Engineer: The binder covers a helix, a neighboring strand and nearby loops on a nucleotidyltransferase from Rathayibacter iranicus.

The target is: MLDRLLRAARLRPSIALEYLADDIRRLAHDHGLTDVRVFGSSARGTDDERSDVDLLVVAEPAVDFLRLAAFRARAEEILGFPVDVVVDVDGNDTVSGIRREAIPL

The starting nanobody is: EVQLVESGGGLVRAGGSLRLSCAASLRTSSSSNYAMGWFRQDPGKEREFVAAILMRQGITSYPDSVKGRFTISKDNARNAVYLQMNNLKPEDTAVYYCAVIDGVSRRGPLGYYWGQGTQVTVSS

This is the structural model for those sequences.
């Protein structure tokens, strides 16, 4: 049953995220990341099998680029889709639109 | 795959400036927010972190040893980064390496891609 669930979760990112959210939150915590949110096509429900997973995270106490890269790569292995990770920091122009769109994982 | 092309090293007097360039000549990481940066190495020592930037967000990081003197910048159209080094000191003498950090475990350990290195020599 677990094998079938994991294969079904690979149909598109939003399905994978629904079943694997706790694993991704735990992974984030282990890499110094909190407040994991989803944006992009997975948040809008317009994702398909070719879509990326887009995640917004908070880095505490500061952004560690190596840990961020490791989290991204491991999340990609877990979810089975390409993963892009954006860090929620005040004053960053990229984040303002993403913050408004993002929903809790 | 990512290939890195570096330039800009050389000999400069203490207090002088130098600008390093590095371009990724192939496809970037599947992530749009991957890190590019610079490390340096003295003979017989481990590579030391110098500067890095997130390519989508432009967030930068520096160790205290270069903060205020070195500035990393990016050009997304060229998949390139630049290191402006001001007020150079003899202890800044090293081989400087460009790196891409994308964390892709399916391609092996963590996914560091390194340039060939360029020598920076700061004379007193």
């Amino acid at each position: 049953m677990l094998d079938r669930l994991l294969r079904a979760a690979r149909l598109r990112p939003s399905i994978a995220l629904e079943y694997l959210a706790d694993d991704i939150r735990r992974l984030a915590h282990d890499h110094g990341l909190t407040d994991v949110r989803v944006f992009g096509s997975s948040a809008r429900g317009t994702d398909d099998e070719r879509s990326d997973v887009d995640l917004l995270v908070v880095a505490e106490p500061a952004v560690d680029f190596l840990r961020l890269a490791a989290f991204r790569a491991r999340a990609e292995e877990i979810l089975g889709f390409p993963v892009d990770v954006v860090v929620d920091v005040d004053g960053n122009d990229t984040v303002s639109g993403i913050r408004r769109e993002a929903i809790p994982l | 795959e990512v290939q890195l092309v570096e330039s800009g090293g050389g000999l400069v007097r203490a207090g002088g400036s130098l600008r390093l360039s590095c371009a990724a000549s192939l496809r970037t990481s599947s992530s749009s927010n991957y890190a590019m940066g610079w490390f340096r190495q003295d003979p017989g020592k481990e590579r030391e972190f110098v500067a890095a930037i997130l390519m989508r967000q432009g967030i930068t990081s520096y160790p205290d040893s270069v903060k205020g003197r070195f500035t990393i910048s990016k050009d997304n159209a060229r998949n390139a980064v630049y290191l402006q080094m001001n007020n150079l000191k003899p202890e800044d003498t090293a081989v400087y390496y460009c790196a891409v950090i994308d964390g892709v475990s399916r391609r092996g350990p963590l996914g560091y891609y390194w340039g060939q290195g360029t020598q920076v020599t700061v004379s007193s």

Analyst: That surface mixes hydrophobic side chains, charges and exposed backbone. Every structure and outcome here is computed, not measured. Numbering runs sequentially along each chain, without an antibody scheme.

Engineer: What does I59V/L110M do? In CDR2, I59 rests on target F65 and V89; in CDR3, L110 meets target L66 and A70.

Analyst: Computed binding goes down sharply. V59 trades target F65 for V63, M110 finds no stable partner, and the binder's R56 and Q57 leave target T94. Thinner hydrophobic coverage of the helix may be responsible.

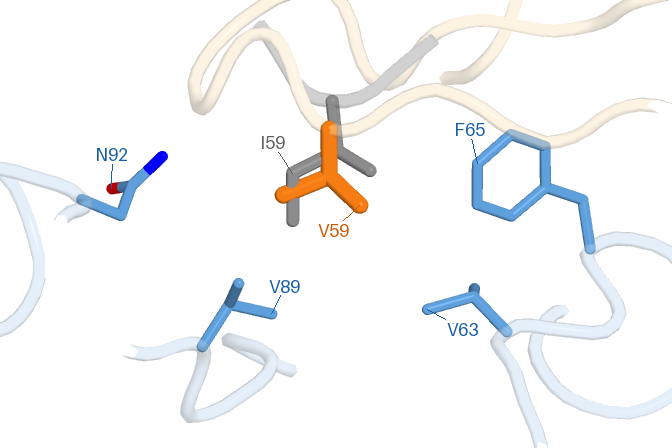
I59V near target V63, F65 and V89, with the old side chain gray, the new one orange and target residues blue. Throughout, dashed lines are the polar contacts of just the one model drawn; a bond that most other predictions lack is treated as absent in the text.

Engineer: And D102G/Y112L in CDR3? D102's backbone hydrogen-bonds to target R72, and Y112 grazes target L66.

Analyst: Predicted affinity falls steeply. L112 packs against target L66, but the binder shifts, and its S32 and N33 lose hydrogen bonds to target D84 and V85. Loosening that strand attachment probably outweighs the added packing.

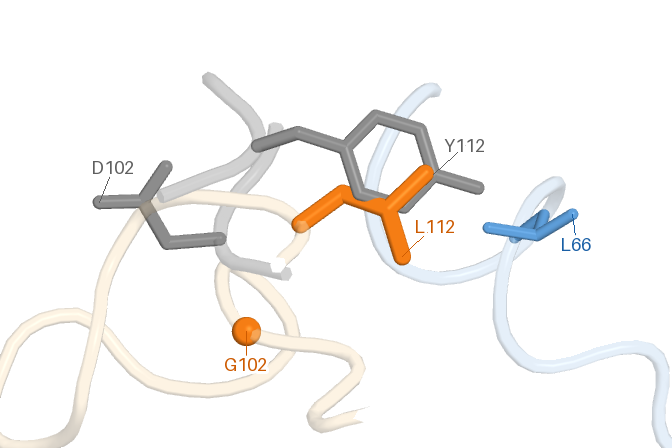
D102G/Y112L beside target L66.

Engineer: What about I59L/D102N, replacing the contacts with target F65 and V89 and the backbone bond to target R72?

Analyst: It is far inferior by the score. L59 reaches target V63, V87 and V89, while N102 has no lasting contact. The binder again moves and loses hydrogen bonds to target D84, a plausible cost.

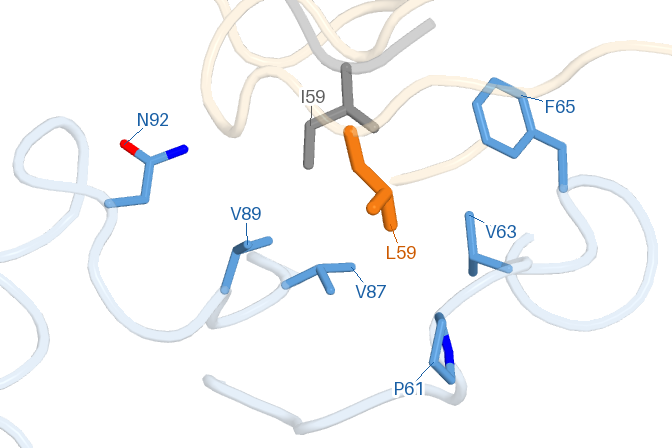
I59L among target V63, F65, V87 and V89.

Engineer: Take S32N/L54I. S32 in CDR1 hydrogen-bonds to target D84, and L54 in CDR2 covers target F65 and L68.

Analyst: This design is much less likely to bind, by the model. No reliable complex emerges, so any reason is tentative: a larger residue at 32 or different branching at 54 might fit poorly here.

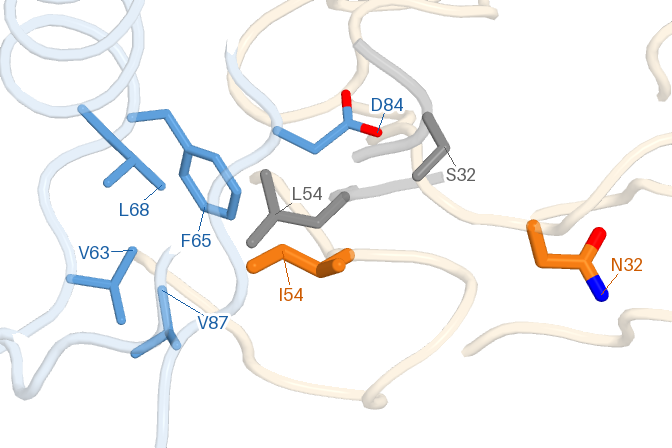
S32N/L54I with target F65, L68 and D84.

Engineer: How does N33G/R106T fare? N33 in CDR1 hydrogen-bonds to target D84 and V85; R106 in CDR3 forms a salt bridge with target E76.

Analyst: The predicted effect is strongly negative, and the binder's placement is uncertain. Glycine lacks the amide that can bond to a strand's edge, and threonine lacks the charge; either loss could matter.

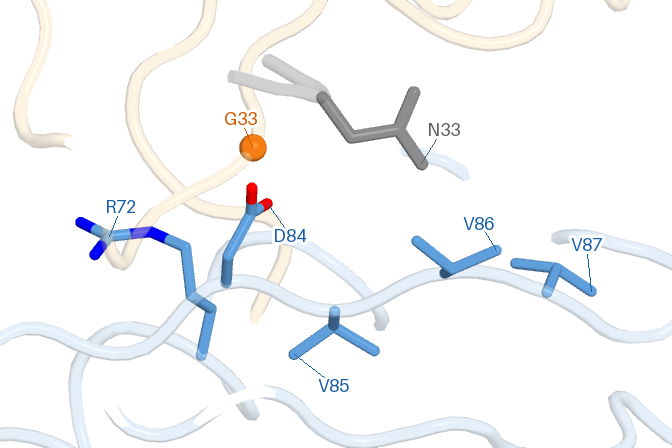
N33G laid onto the earlier design's pose, near target D84, V85 and V86.

Engineer: And D102T/S105K? D102 has its bond to target R72, and S105, also in CDR3, brushes target E77.

Analyst: Computed binding drops a long way. Lysine might seem suited to the target's glutamates, but there is no trustworthy pose to show a pairing or explain the drop.

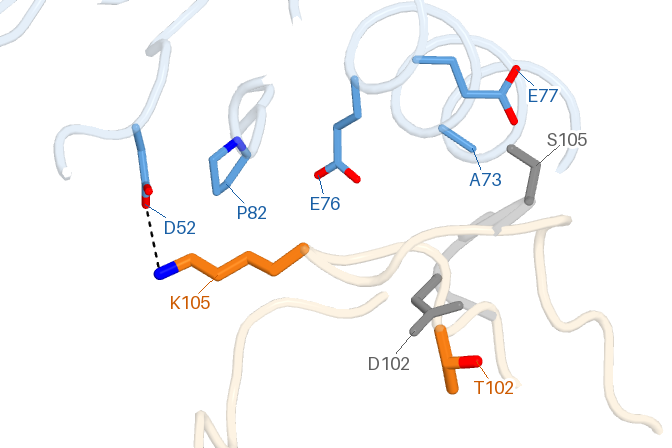
D102T/S105K near target E76 and E77.

Engineer: What happens with A52N/S61T? Both original CDR2 residues lie against target F65.

Analyst: Predicted affinity falls heavily, and the model cannot settle on a complex. Both replacements are larger, so they may crowd the target's aromatic ring.

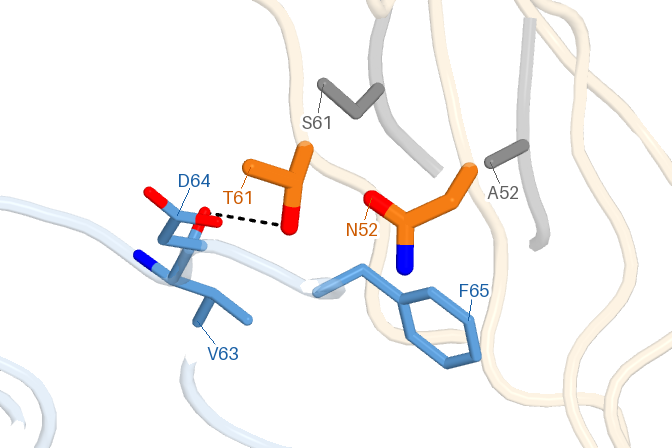
A52N/S61T around target V63, D64 and F65.

Engineer: Consider S32R/A35Q/I101D/L110P. S32 bonds to target D84, and A35 in CDR1 touches target F65. In CDR3, I101 skims target L66 and A69, while L110 contacts target L66 and A70.

Analyst: Computed binding goes up, making this the current lead. In a shifted pose, R32 forms salt bridges with target D52 and E76 and bonds to target V83's backbone, though it sits near the like-charged target R72. D101 pairs with that arginine, Q35 bonds to target F65's backbone, and P110 keeps target A70. Better charge matching probably helps, but the four substitutions cannot be credited separately.

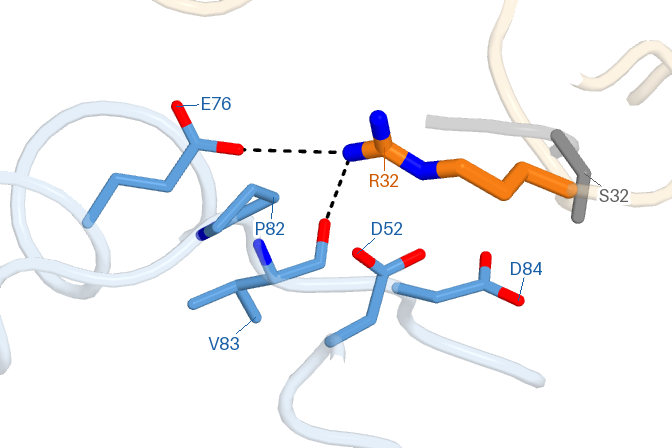
S32R with target D52, E76, V83 and D84.

Engineer: What does D102G/Y112L do on this background? D102 now only grazes target E76, while Y112 bonds to target F65's backbone and covers target L66 and A69.

Analyst: This time predicted affinity rises, and the design becomes the current lead. L112 and the binder's framework residues F39 and F49 close around target F65 as its L54 and I59 withdraw. With D101 now holding target R72, D102 may be dispensable, which could explain the reversal.

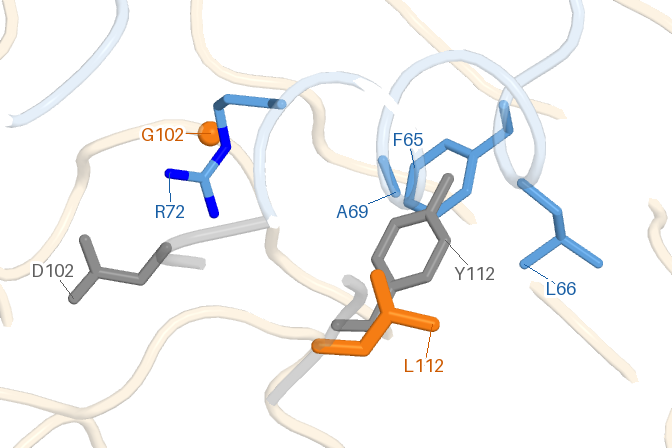
D102G/Y112L near target F65, L66, A69 and R72.

Engineer: And R56S/D101H? R56 in CDR2 leans on target T94; D101 touches target A69 and pairs with target R72.

Analyst: By the model, it is far less likely to bind, and no dependable pose results. Histidine cannot supply the negative charge that suits the target's arginine, though shortening R56 may also contribute.

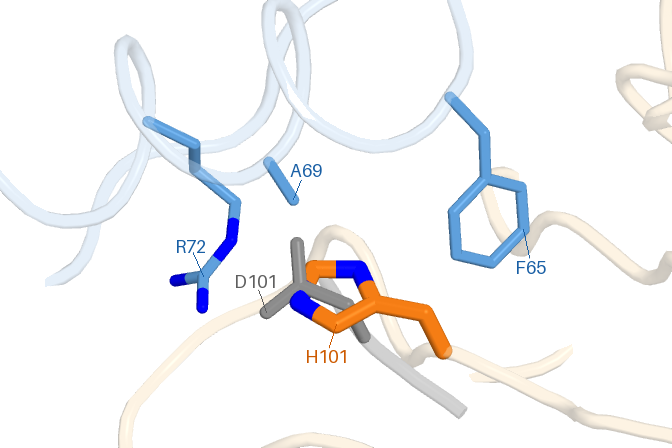
D101H beside target F65, A69 and R72.

Engineer: What about I59V/R106A? I59 contacts target V89, while R106 now bonds to target R50's backbone and pairs with target D52.

Analyst: It is superior by the score and takes over as the current lead. V59 lightly touches target V63, V89 and N92, A106 has no steady partner, and the binder's N33 gains target V86. The contacts don't readily explain the gain; perhaps R106 is redundant because R32 also pairs with target D52.

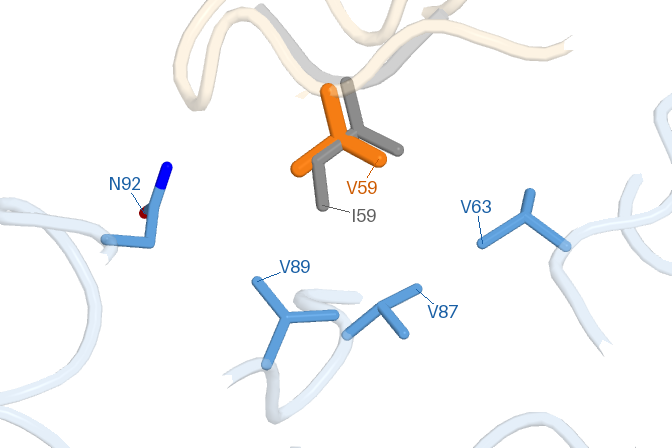
I59V among target V63, V87, V89 and N92.

Engineer: Take Y34L/G37L, around CDR1. Y34 just reaches target D84, and G37 just reaches target F65.

Analyst: The predicted effect is large and negative. L34 makes no stable contact, L37 adds little, and the binder's F39 and F49 lose target F65. A side chain at 37 may disturb the pocket around that ring.

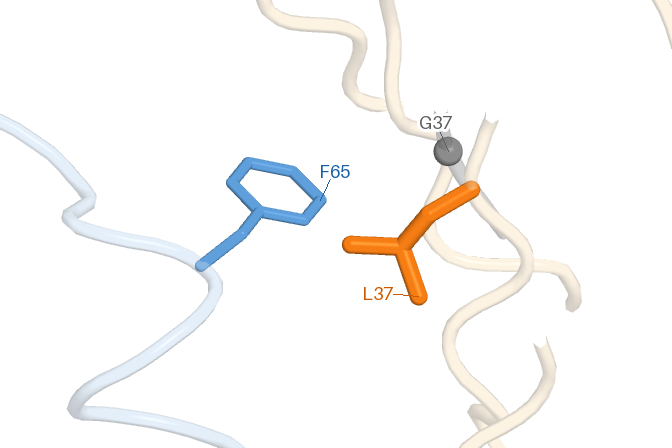
G37L next to target F65.

Engineer: How about A52K/R56M/V59I/S61G? A52 meets target F65, R56 meets target T94, V59 skims target V63, V89 and N92, and S61 bonds to target V63's backbone.

Analyst: Computed binding goes far down. K52 still touches target F65, M56 adds target V86 and I59 packs on target V89, but G61 loses the hydrogen bond. That loss, or a charge beside the aromatic ring, could outweigh the extra packing.

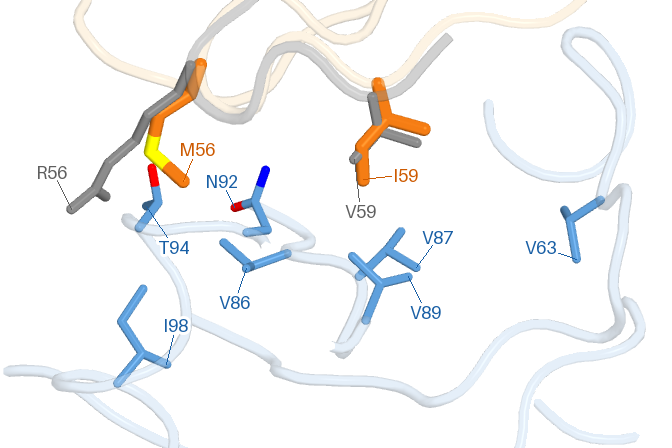
R56M/V59I near target V86, V89 and T94.

Engineer: And G37S/G102I? These glycines make only glancing contact with target F65 and R72, respectively.

Analyst: This design is markedly inferior by the score. Neither new side chain gains a firm contact. The binder's R56 pairs with target D84, but its F39 leaves target F65 and Q35 leaves target L68, again suggesting a disturbed pocket.

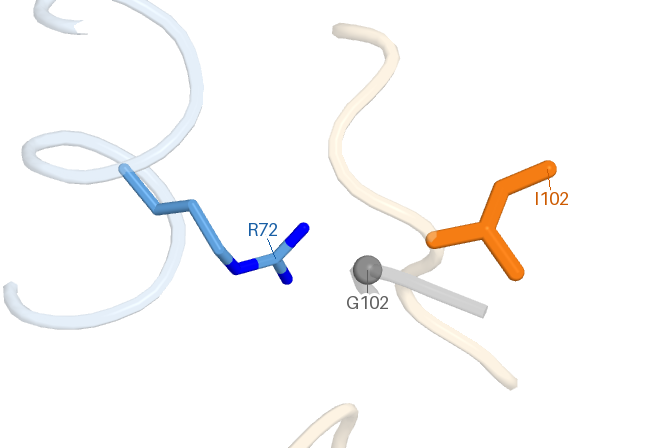
G102I beside target R72.

Engineer: What does G37T/V100P do? Both G37 and CDR3's V100 sit at the fringe of target F65.

Analyst: Predicted affinity falls substantially. P100 packs against the ring and T37 has no steady partner, but the binder docks differently. Filling position 37 or constraining CDR3's backbone may disfavor the earlier arrangement.

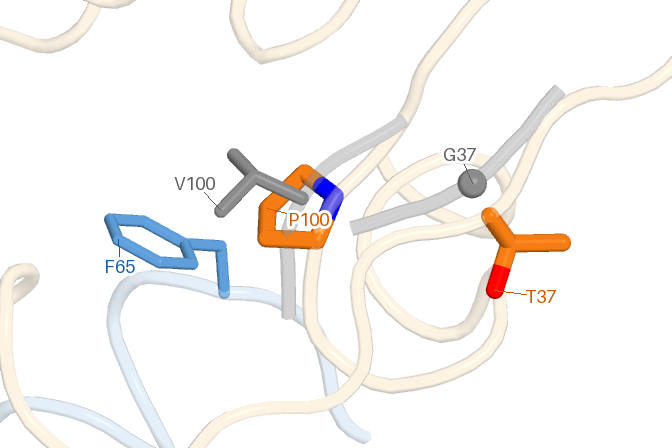
G37T/V100P near target F65, with the old binder laid onto the new pose.

Engineer: What if R32S/Q35A restores two starting residues? R32 engages target D52, V83 and D84; Q35 bonds to target F65's backbone and packs on target F65 and L68.

Analyst: The model finds it much less likely to bind. S32 merely brushes target D84, and A35 keeps only the packing on target F65. The short side chains apparently cannot reach the polar partners.

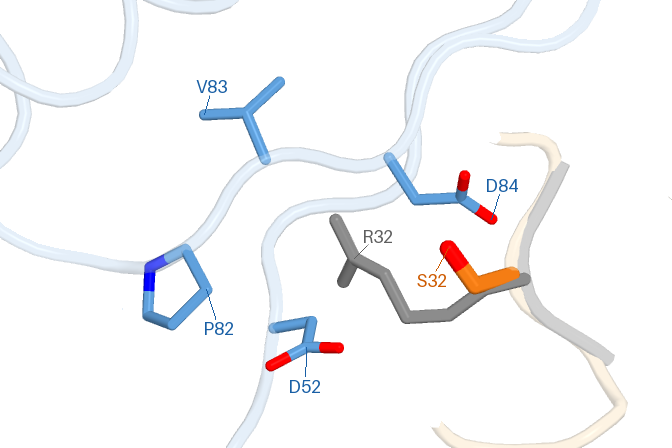
R32S with target D52, V83 and D84.

Engineer: And R32S/D101V? R32 has those same contacts, while D101 touches target F65 and A69 and pairs with target R72.

Analyst: Computed binding goes down steeply. The binder shifts, S32 loses steady contact, and V101 moves onto target L66. That hydrophobic contact probably cannot replace the salt bridges to target D52 and R72.

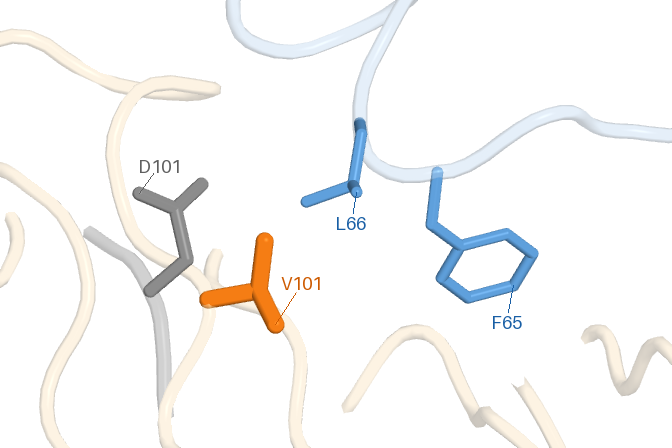
D101V near target F65 and L66, with the old binder laid onto the new pose.

Engineer: How does Q35A/V59L/V104A/A106P fare? Q35 holds target F65 and L68, V59 grazes target V63, V89 and N92, and CDR3's V104 and A106 have no stable contacts.

Analyst: The predicted effect is strongly negative. L59 packs on target V89, while A104 and P106 remain unengaged. A35 hardly reaches target F65, and the binder's F39 and F49 lose it, so a looser pocket is a likely cause.

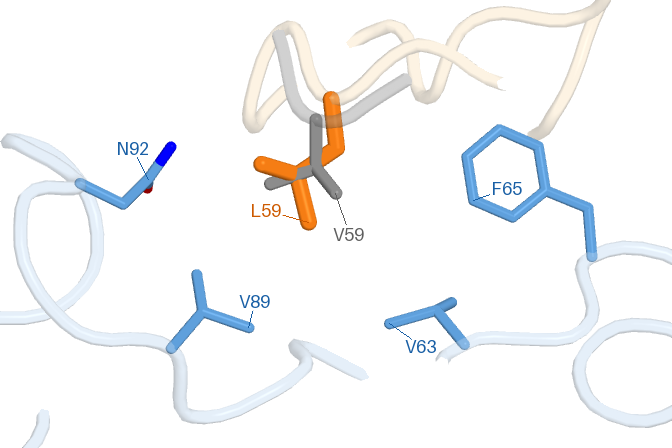
V59L among target V63, F65, V89 and N92.

Engineer: Which design is best overall?

Analyst: The one carrying S32R/A35Q/I59V/I101D/D102G/R106A/L110P/Y112L. Its predicted affinity is far above the starting design's, and its modelled interface is confident.

Its sequence is: EVQLVESGGGLVRAGGSLRLSCAASLRTSSSRNYQMGWFRQDPGKEREFVAAILMRQGVTSYPDSVKGRFTISKDNARNAVYLQMNNLKPEDTAVYYCAVDGGVSARGPPGLYWGQGTQVTVSS

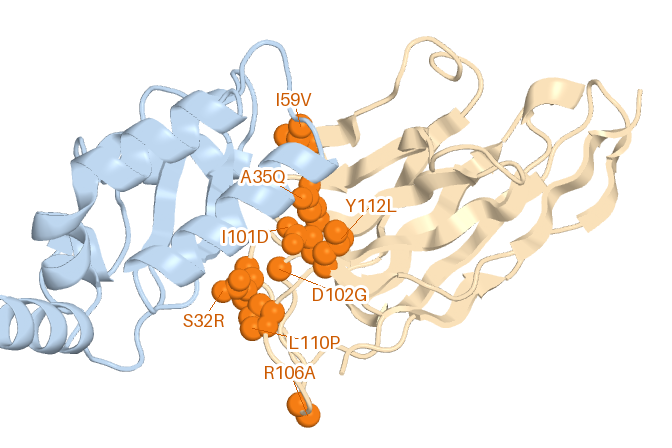
The final complex, with the target pale blue, the binder pale orange and side chains that differ from the start as orange spheres.

Engineer: So what does this target want from a binder?

Analyst: The predictions favor enclosing target F65 with aromatic and aliphatic side chains: the binder's F39, F49 and L112, alongside small A52 and A99. They favor polar groups that reach exposed target backbone, with binder Q35 bonding to F65, S61 to V63, N33 to V85 and Q57 to V87. They also favor complementary charges: a long, positive residue at binder position 32 for target D52, and an acidic one at 101 for target R72.

They disfavor designs that replace the binder's G37, enlarge A52, shorten R32 or Q35, or remove D101's charge. Those substitutions always come with others, so each individual role is an inference. Context matters too, since D102G/Y112L lowers computed binding on one background and raises it on another.